The starting design is a nanobody modelled against the enamine deaminase RidA from Bacillales, sitting over a loop and helix near the target's N terminus.

Target: MSRKQVFTGSPWEPLVGYCRAIRVGNRIEVAGTTAMKDGEVVGKGDPYEQARFVLQTIEKALAELGASMSDVVRTRMFVTDISKWEEIGKAHGEFFRTIQPASTMVEVKALIDPLLLVEIEAEAIIQQ

Starting nanobody: DVQLVESGGGLVQPGGSLRLSCAASGRTFDVVMMGWFRQAPGKEREFIGAIVLVDGSTYYALSEKGRFTISRDNSKNTLYLQMNSLRPEDTAVYYCAAYFPDLEGFSYKRYWGQGTLVTVSS

Backbone model:
Amino acid sequence: MSRKQVFTGSPWEPLVGYCRAIRVGNRIEVAGTTAMKDGEVVGKGDPYEQARFVLQTIEKALAELGASMSDVVRTRMFVTDISKWEEIGKAHGEFFRTIQPASTMVEVKALIDPLLLVEIEAEAIIQQ
Amino acid sequence: DVQLVESGGGLVQPGGSLRLSCAASGRTFDVVMMGWFRQAPGKEREFIGAIVLVDGSTYYALSEKGRFTISRDNSKNTLYLQMNSLRPEDTAVYYCAAYFPDLEGFSYKRYWGQGTLVTVSS
């Protein structure tokens, strides 16, 4: 099966050895995504804005691989403050209320930068 | 403290080729990656591709695979972008970037050149 990968120009892609998203056949895996633009955190102190930015980034990566949010079957949300679940859930619902992927939200001790409040990964399966 | 100077831009006909150069000077020892971006009028700056300096590996935006090739002359601290089969939608200011990762914060500093204009038009 051919592999198609999305790269965004982050130096961490080659230095750590990852891509934004990868497609193999009809399956797409989207890497854990945070609210980072050009090396800076977007939506500081605002978990809703961070989650929304993250989901827009995931949507763009899916589009580059010929998919859409309607192909998403799984999300996992890693958050630094679970008490903010309603704000993060609101952002998630704005993209997924009619799609309803299998979802997980858990609190983690930290993300890579202390200003990051949410990280989301996604899996998609393209129907033929 | 790194200075980047792009050159090689200009007017080219559709289907043509152009080679851009980016000369790096100053504190080049700590640069870990160099890359090319472009910005068309009214659009955000768009990633084209990059080269990792330690091993010379290259990677590209998905849309640019096959037409554009990045290379580097280590002896001259010069990055190149070879552009083939040019189209009017490739018209943009092309920027060279150099990266200094902040390993403790898992962030990076990115320095830009002044840009060189490429116009693809009949």

Numbering runs sequentially along each chain, not by an antibody scheme. The binder's Met33 (CDR1), Val52 and Tyr59 (CDR2), and Tyr99 and Tyr108 (CDR3) gather around target Pro11 and Pro14. Framework Phe47 covers target Phe7 through Gly9, while the binder's Glu44 and Arg110 form salt bridges with target Lys37 and Asp38, respectively. All structures and outcomes here are computed and await experimental testing.

Q: Binder Val52 rests on target Pro14, while binder Leu103 has no steady contact. Tighter or looser binding after Val52 to Leu and Leu103 to Phe?

A: Tighter, by prediction, and this variant becomes the incumbent. Leu52 reaches target Leu15 as well as Pro14, Phe103 finds no lasting partner, and the Glu44 salt bridge disappears. Extra hydrophobic packing may explain the gain, though neither mutation is tested alone.

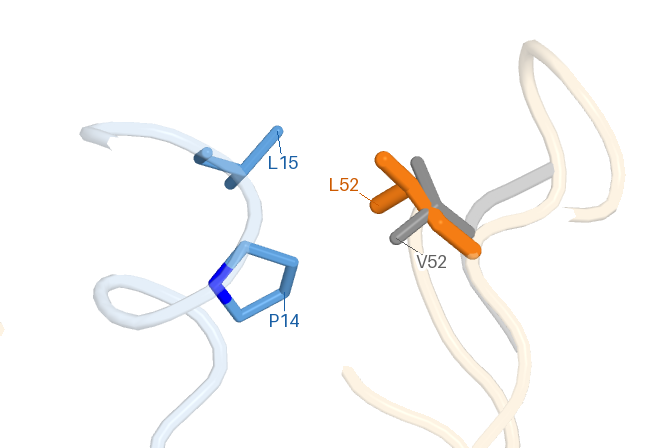
Val52 to Leu beside target Pro14 and Leu15, with the old side chain gray, the new one orange and target residues blue. The close-ups each come from a single predicted structure, whose polar contacts are dashed; the discussion ignores those that don't recur across predictions.

Q: Binder Tyr59 touches target Phe7 and Pro14 and hydrogen-bonds to the Ser10 backbone. Binder Tyr108 lies against target Pro11, Asp38 and Gly39. Do Tyr59 to His and Tyr108 to Asn strengthen binding?

A: No, predicted binding gets far weaker, and the incumbent stays. The variant cannot be placed reliably, so its contacts are unknown. Shrinking both aromatic side chains probably removes too much packing surface.

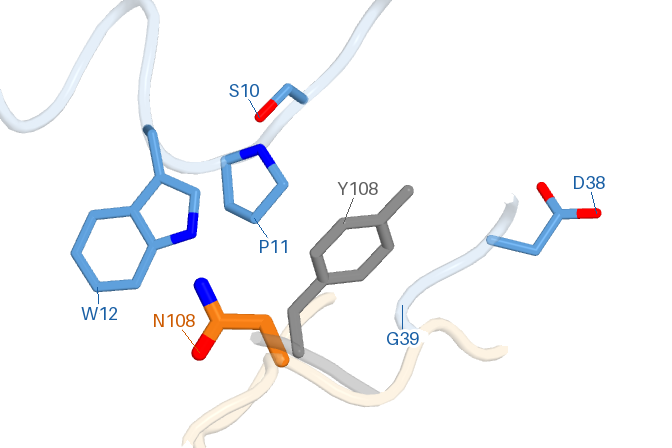
Tyr108 to Asn near target Pro11, Asp38 and Gly39.

Q: Binder Met33 sits against target Pro11 and Pro14. Say we mutate Met33 to Gln. Gain, loss, or no real change?

A: No real change is predicted, so Met33 stays. Gln33 keeps Pro11, gives up Pro14 and hydrogen-bonds to the backbone of target Gly9, while other binder residues add packing. These gains and losses may cancel.

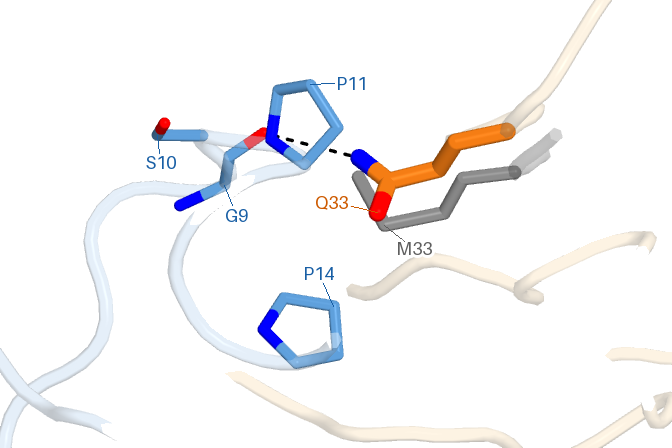
Met33 to Gln with target Gly9, Pro11 and Pro14.

Q: Binder Tyr99 hydrogen-bonds to the target's Gly9 backbone and touches its Pro11, while binder Pro101 grazes target Trp12. Will Tyr99 to Leu and Pro101 to Leu let the binder engage more strongly?

A: No, less strongly in the model, and both are dropped. No dependable arrangement emerges. Leucine cannot replace tyrosine's hydrogen bond, which may matter, but a poor fit at 101 is also possible.

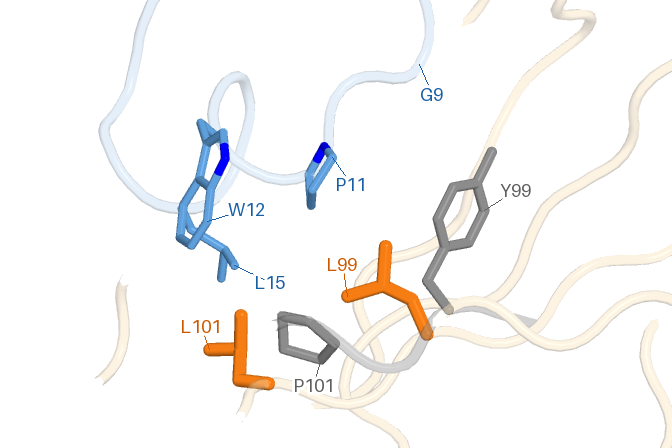
Tyr99 to Leu and Pro101 to Leu near target Gly9, Pro11, Trp12 and Leu15.

Q: Binder Met33 contacts target Pro11 and Pro14, and binder Arg110 pairs with target Asp38. Would Met33 to Leu and Arg110 to Asn disrupt binding?

A: Yes, computed binding weakens, and the incumbent holds. The new placement is uncertain. Short, neutral asparagine cannot keep the salt bridge, a plausible cost that we cannot separate from the effect of Leu33.

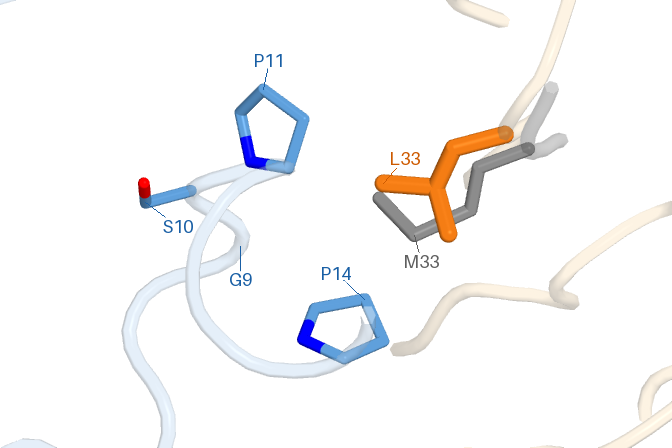
Met33 to Leu beside target Pro11 and Pro14.

Q: Binder Met33 spans those same prolines, and binder Ser107 just brushes target Trp12 and Gly39. Tighter or looser after Met33 to Val and Ser107 to Lys?

A: Neither, really, by prediction, so neither is kept. Val33 retains only Pro11. Lys107 hydrogen-bonds through its backbone to target Trp12 and forms a salt bridge with target Asp113, while the binder's Val32 and Pro101 reach target Leu15. Added contacts need not pay, perhaps because exposed charges are already well served by water.

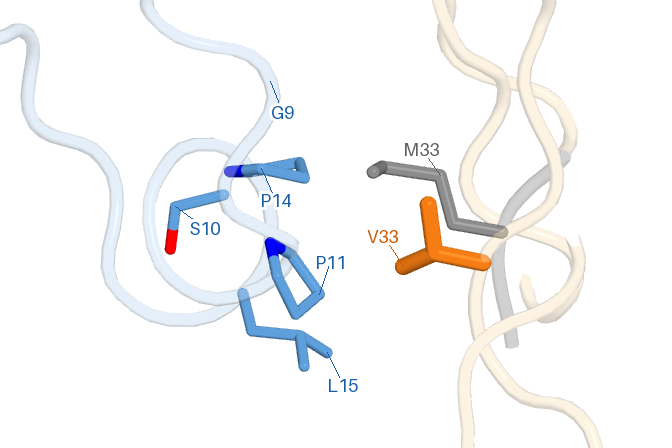
Met33 to Val with target Pro11, Pro14 and Leu15.

Q: Binder Tyr108 covers target Pro11, Asp38 and Gly39, and binder Arg110 meets the charge of Asp38. Do Tyr108 to Ser and Arg110 to Leu strengthen binding?

A: No, modelled binding gets weaker, and the variant is set aside. Its geometry is unresolved, but losing both the ring and the positive charge likely loosens the hold on the target's Asp38 loop.

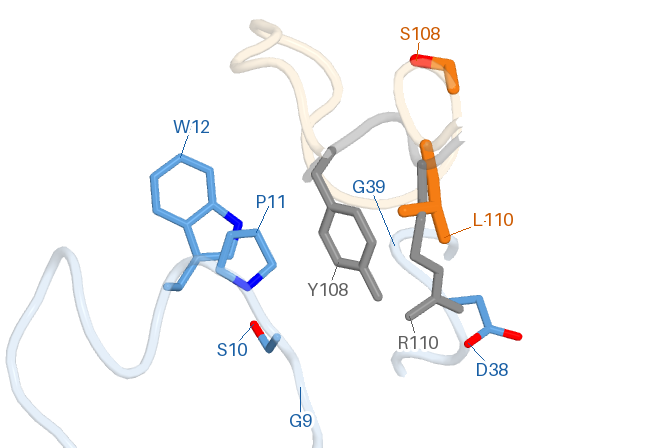
Tyr108 to Ser and Arg110 to Leu, laid onto the earlier design's pose, near target Pro11, Asp38 and Gly39.

Q: Binder Asp102 has no regular target partner, whereas Tyr108 bridges the target's Pro11 and Asp38 loop. Say we mutate Asp102 to Ser and Tyr108 to Ala. Gain, loss, or no real change?

A: A large predicted loss, leaving the incumbent in place. There is no trustworthy complex to inspect. Removing the tyrosine ring is the likelier cause, although Asp102 could help shape CDR3.

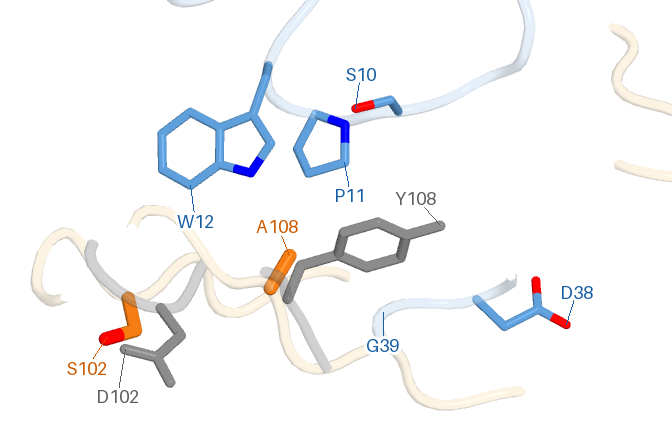
Asp102 to Ser and Tyr108 to Ala with target Pro11, Asp38 and Gly39.

Q: Binder Pro101, in CDR3, only skims target Trp12. Will Pro101 to Val let the binder engage more strongly?

A: Yes, far more strongly by prediction, making this the incumbent. Val101 nestles against target Pro11, Trp12 and Leu15. The binder's Val32 and Phe103 also meet Leu15, though its Phe106 loses a backbone hydrogen bond to Trp12. Branched valine seems to fill this hydrophobic patch, and removing proline's backbone constraint may help the loop settle.

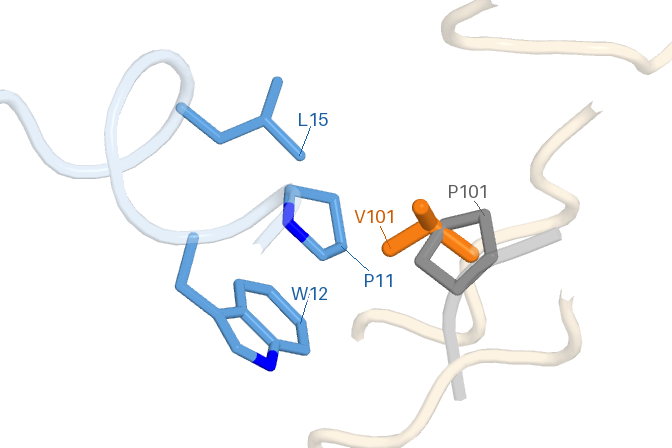
Pro101 to Val beside target Pro11, Trp12 and Leu15.

Q: Binder Val101 now occupies that patch, and Arg110 still pairs with target Asp38. Would Val101 to Trp and Arg110 to Asn disrupt binding?

A: Yes, predicted binding is badly disrupted, and both are discarded. The model finds no convincing fit. Tryptophan may be too bulky here, and the missing charge may add to the damage.

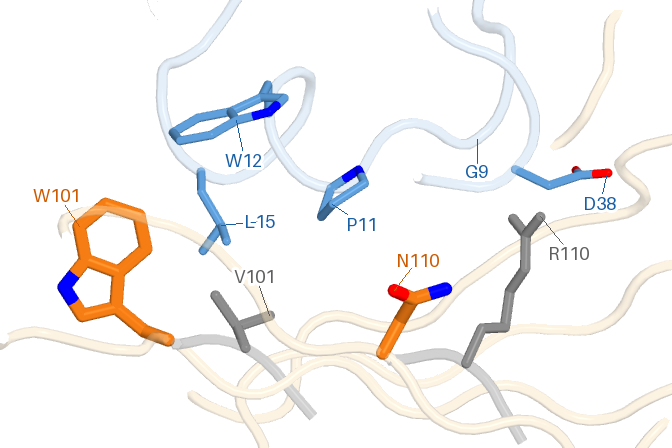
Val101 to Trp and Arg110 to Asn with target Pro11, Trp12, Leu15 and Asp38.

Q: Binder Met33 touches target Pro11 and Pro14, while binder Tyr99 touches Pro11 and hydrogen-bonds to the target's Gly9 backbone. Tighter or looser after Met33 to Gln and Tyr99 to Asp?

A: Tighter, as computed, and both join the incumbent. Gln33 and Asp99 each contact Pro11, and the binder's Gln33 and Arg110 now hydrogen-bond to the Gly9 backbone. Binder Tyr59 and Tyr108 add packing on target Gly9 and Ser10, respectively. Gln33 alone makes little difference in an earlier background, so the mutations may cooperate, with the smaller aspartate perhaps making room for Arg110.

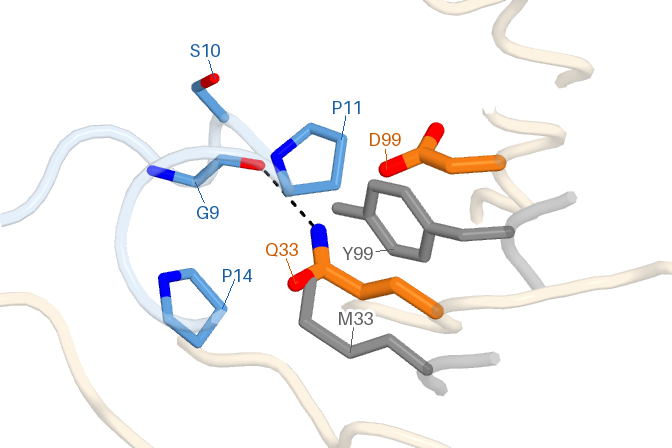
Met33 to Gln and Tyr99 to Asp near target Gly9, Ser10 and Pro11.

Q: Binder Gln33 holds target Gly9 and Pro11. Binder Tyr108 contacts target Ser10 through Trp12, Asp38 and Gly39, hydrogen-bonding to the Gly39 backbone. Do Gln33 to Met and Tyr108 to Lys strengthen binding?

A: No, binding is expected to be far weaker, and the incumbent stands. The new contacts cannot be read reliably. Methionine lacks glutamine's amide, and flexible lysine is probably a poor substitute for a broad ring.

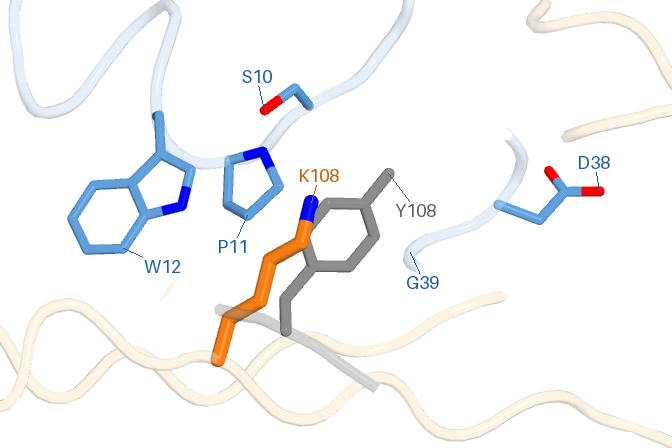
Tyr108 to Lys with target Pro11, Trp12, Asp38 and Gly39.

Q: Binder Ser57, in CDR2, makes no persistent contact. Say we mutate Ser57 to Phe. Gain, loss, or no real change?

A: No real change in predicted binding, so Ser57 remains. Phe57 reaches target Pro14, but binder Val32 leaves target Leu15, possibly an even trade.

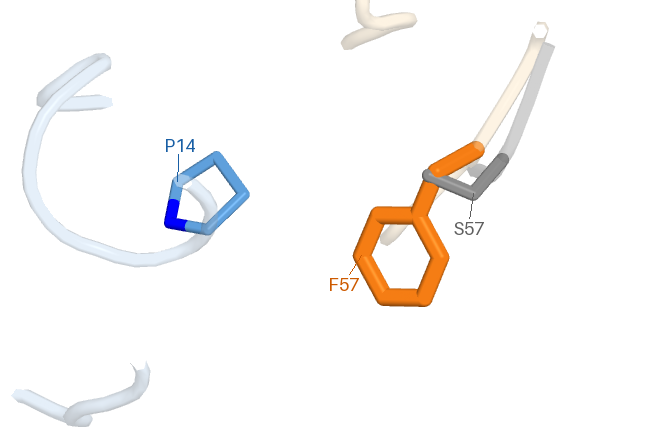
Ser57 to Phe beside target Pro14.

Q: Binder Gln33 hydrogen-bonds to the target's Gly9 backbone and leans on its Pro11. Will Gln33 to Ile let the binder engage more strongly?

A: No, far less strongly in the model, so Gln33 stays. Ile33 touches target Pro11 and Leu15 but cannot make the hydrogen bond, and the binder's Tyr59, Tyr108 and Arg110 each lose some packing. Nonpolar methionine and valine are tolerated here alongside Tyr99, so the amide may become important once that tyrosine's bond to Gly9 is gone.

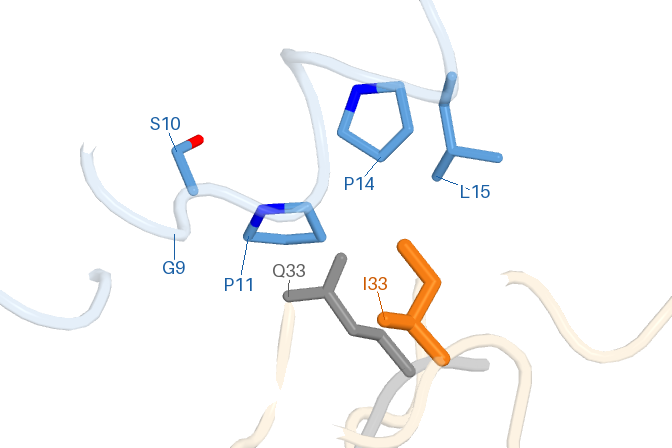
Gln33 to Ile with target Gly9, Pro11 and Leu15.

Q: Neither Val54 nor Glu104 of the binder consistently meets the target. Would Val54 to Phe and Glu104 to Arg disrupt binding?

A: No, predicted binding looks undisturbed, and the incumbent is retained. Binder Phe103 slips off target Leu15, but neither new side chain settles on the target, which probably explains the indifference.

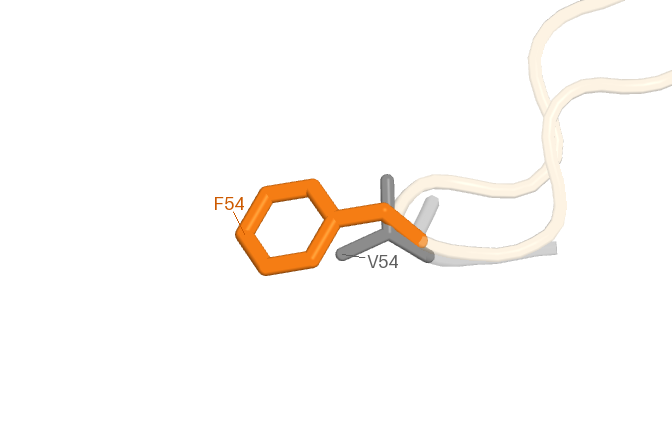
Val54 to Phe, with no target residue close enough to draw.

The best design overall carries Met33 to Gln, Val52 to Leu, Tyr99 to Asp, Pro101 to Val and Leu103 to Phe. It is predicted to bind far better than the start, with a confidently modelled interface.

Final nanobody: DVQLVESGGGLVQPGGSLRLSCAASGRTFDVVQMGWFRQAPGKEREFIGAILLVDGSTYYALSEKGRFTISRDNSKNTLYLQMNSLRPEDTAVYYCAADFVDFEGFSYKRYWGQGTLVTVSS

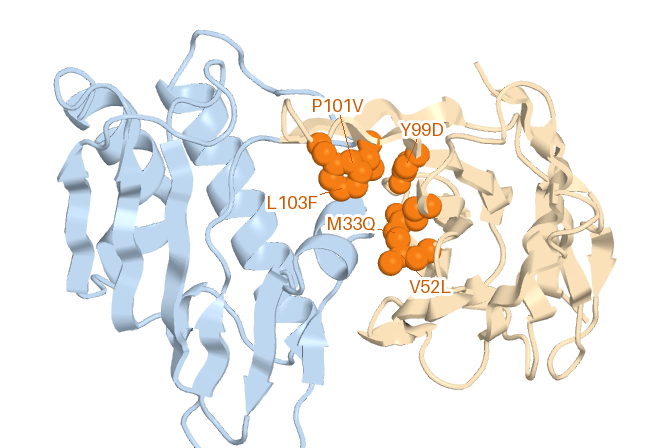
The final complex, with the target pale blue, the binder pale orange and side chains that differ from the start as orange spheres.

The predictions favor a binder that covers the target's hydrophobic Pro11, Trp12, Pro14 and Leu15 while hydrogen-bonding to the neighboring loop backbone. Compact, nonpolar Val101 has the clearest support, with the binder's Leu52, Phe103 and Phe106 completing the cover and its aromatic Phe47 and Tyr59 lying over target Phe7. Binder position 33 favors glutamine's hydrogen-bond donor when 99 is aspartate. Toward target Asp38 and Gly39, the favored binder residues are aromatic Tyr108 and positive Arg110. Every variant replacing either fares worse, though always with another mutation present.

The predictions argue against those replacements, against isoleucine at 33 alongside Asp99 and, more tentatively, against bulk at 101. Larger side chains at peripheral positions 54, 57 and 104 bring no expected benefit.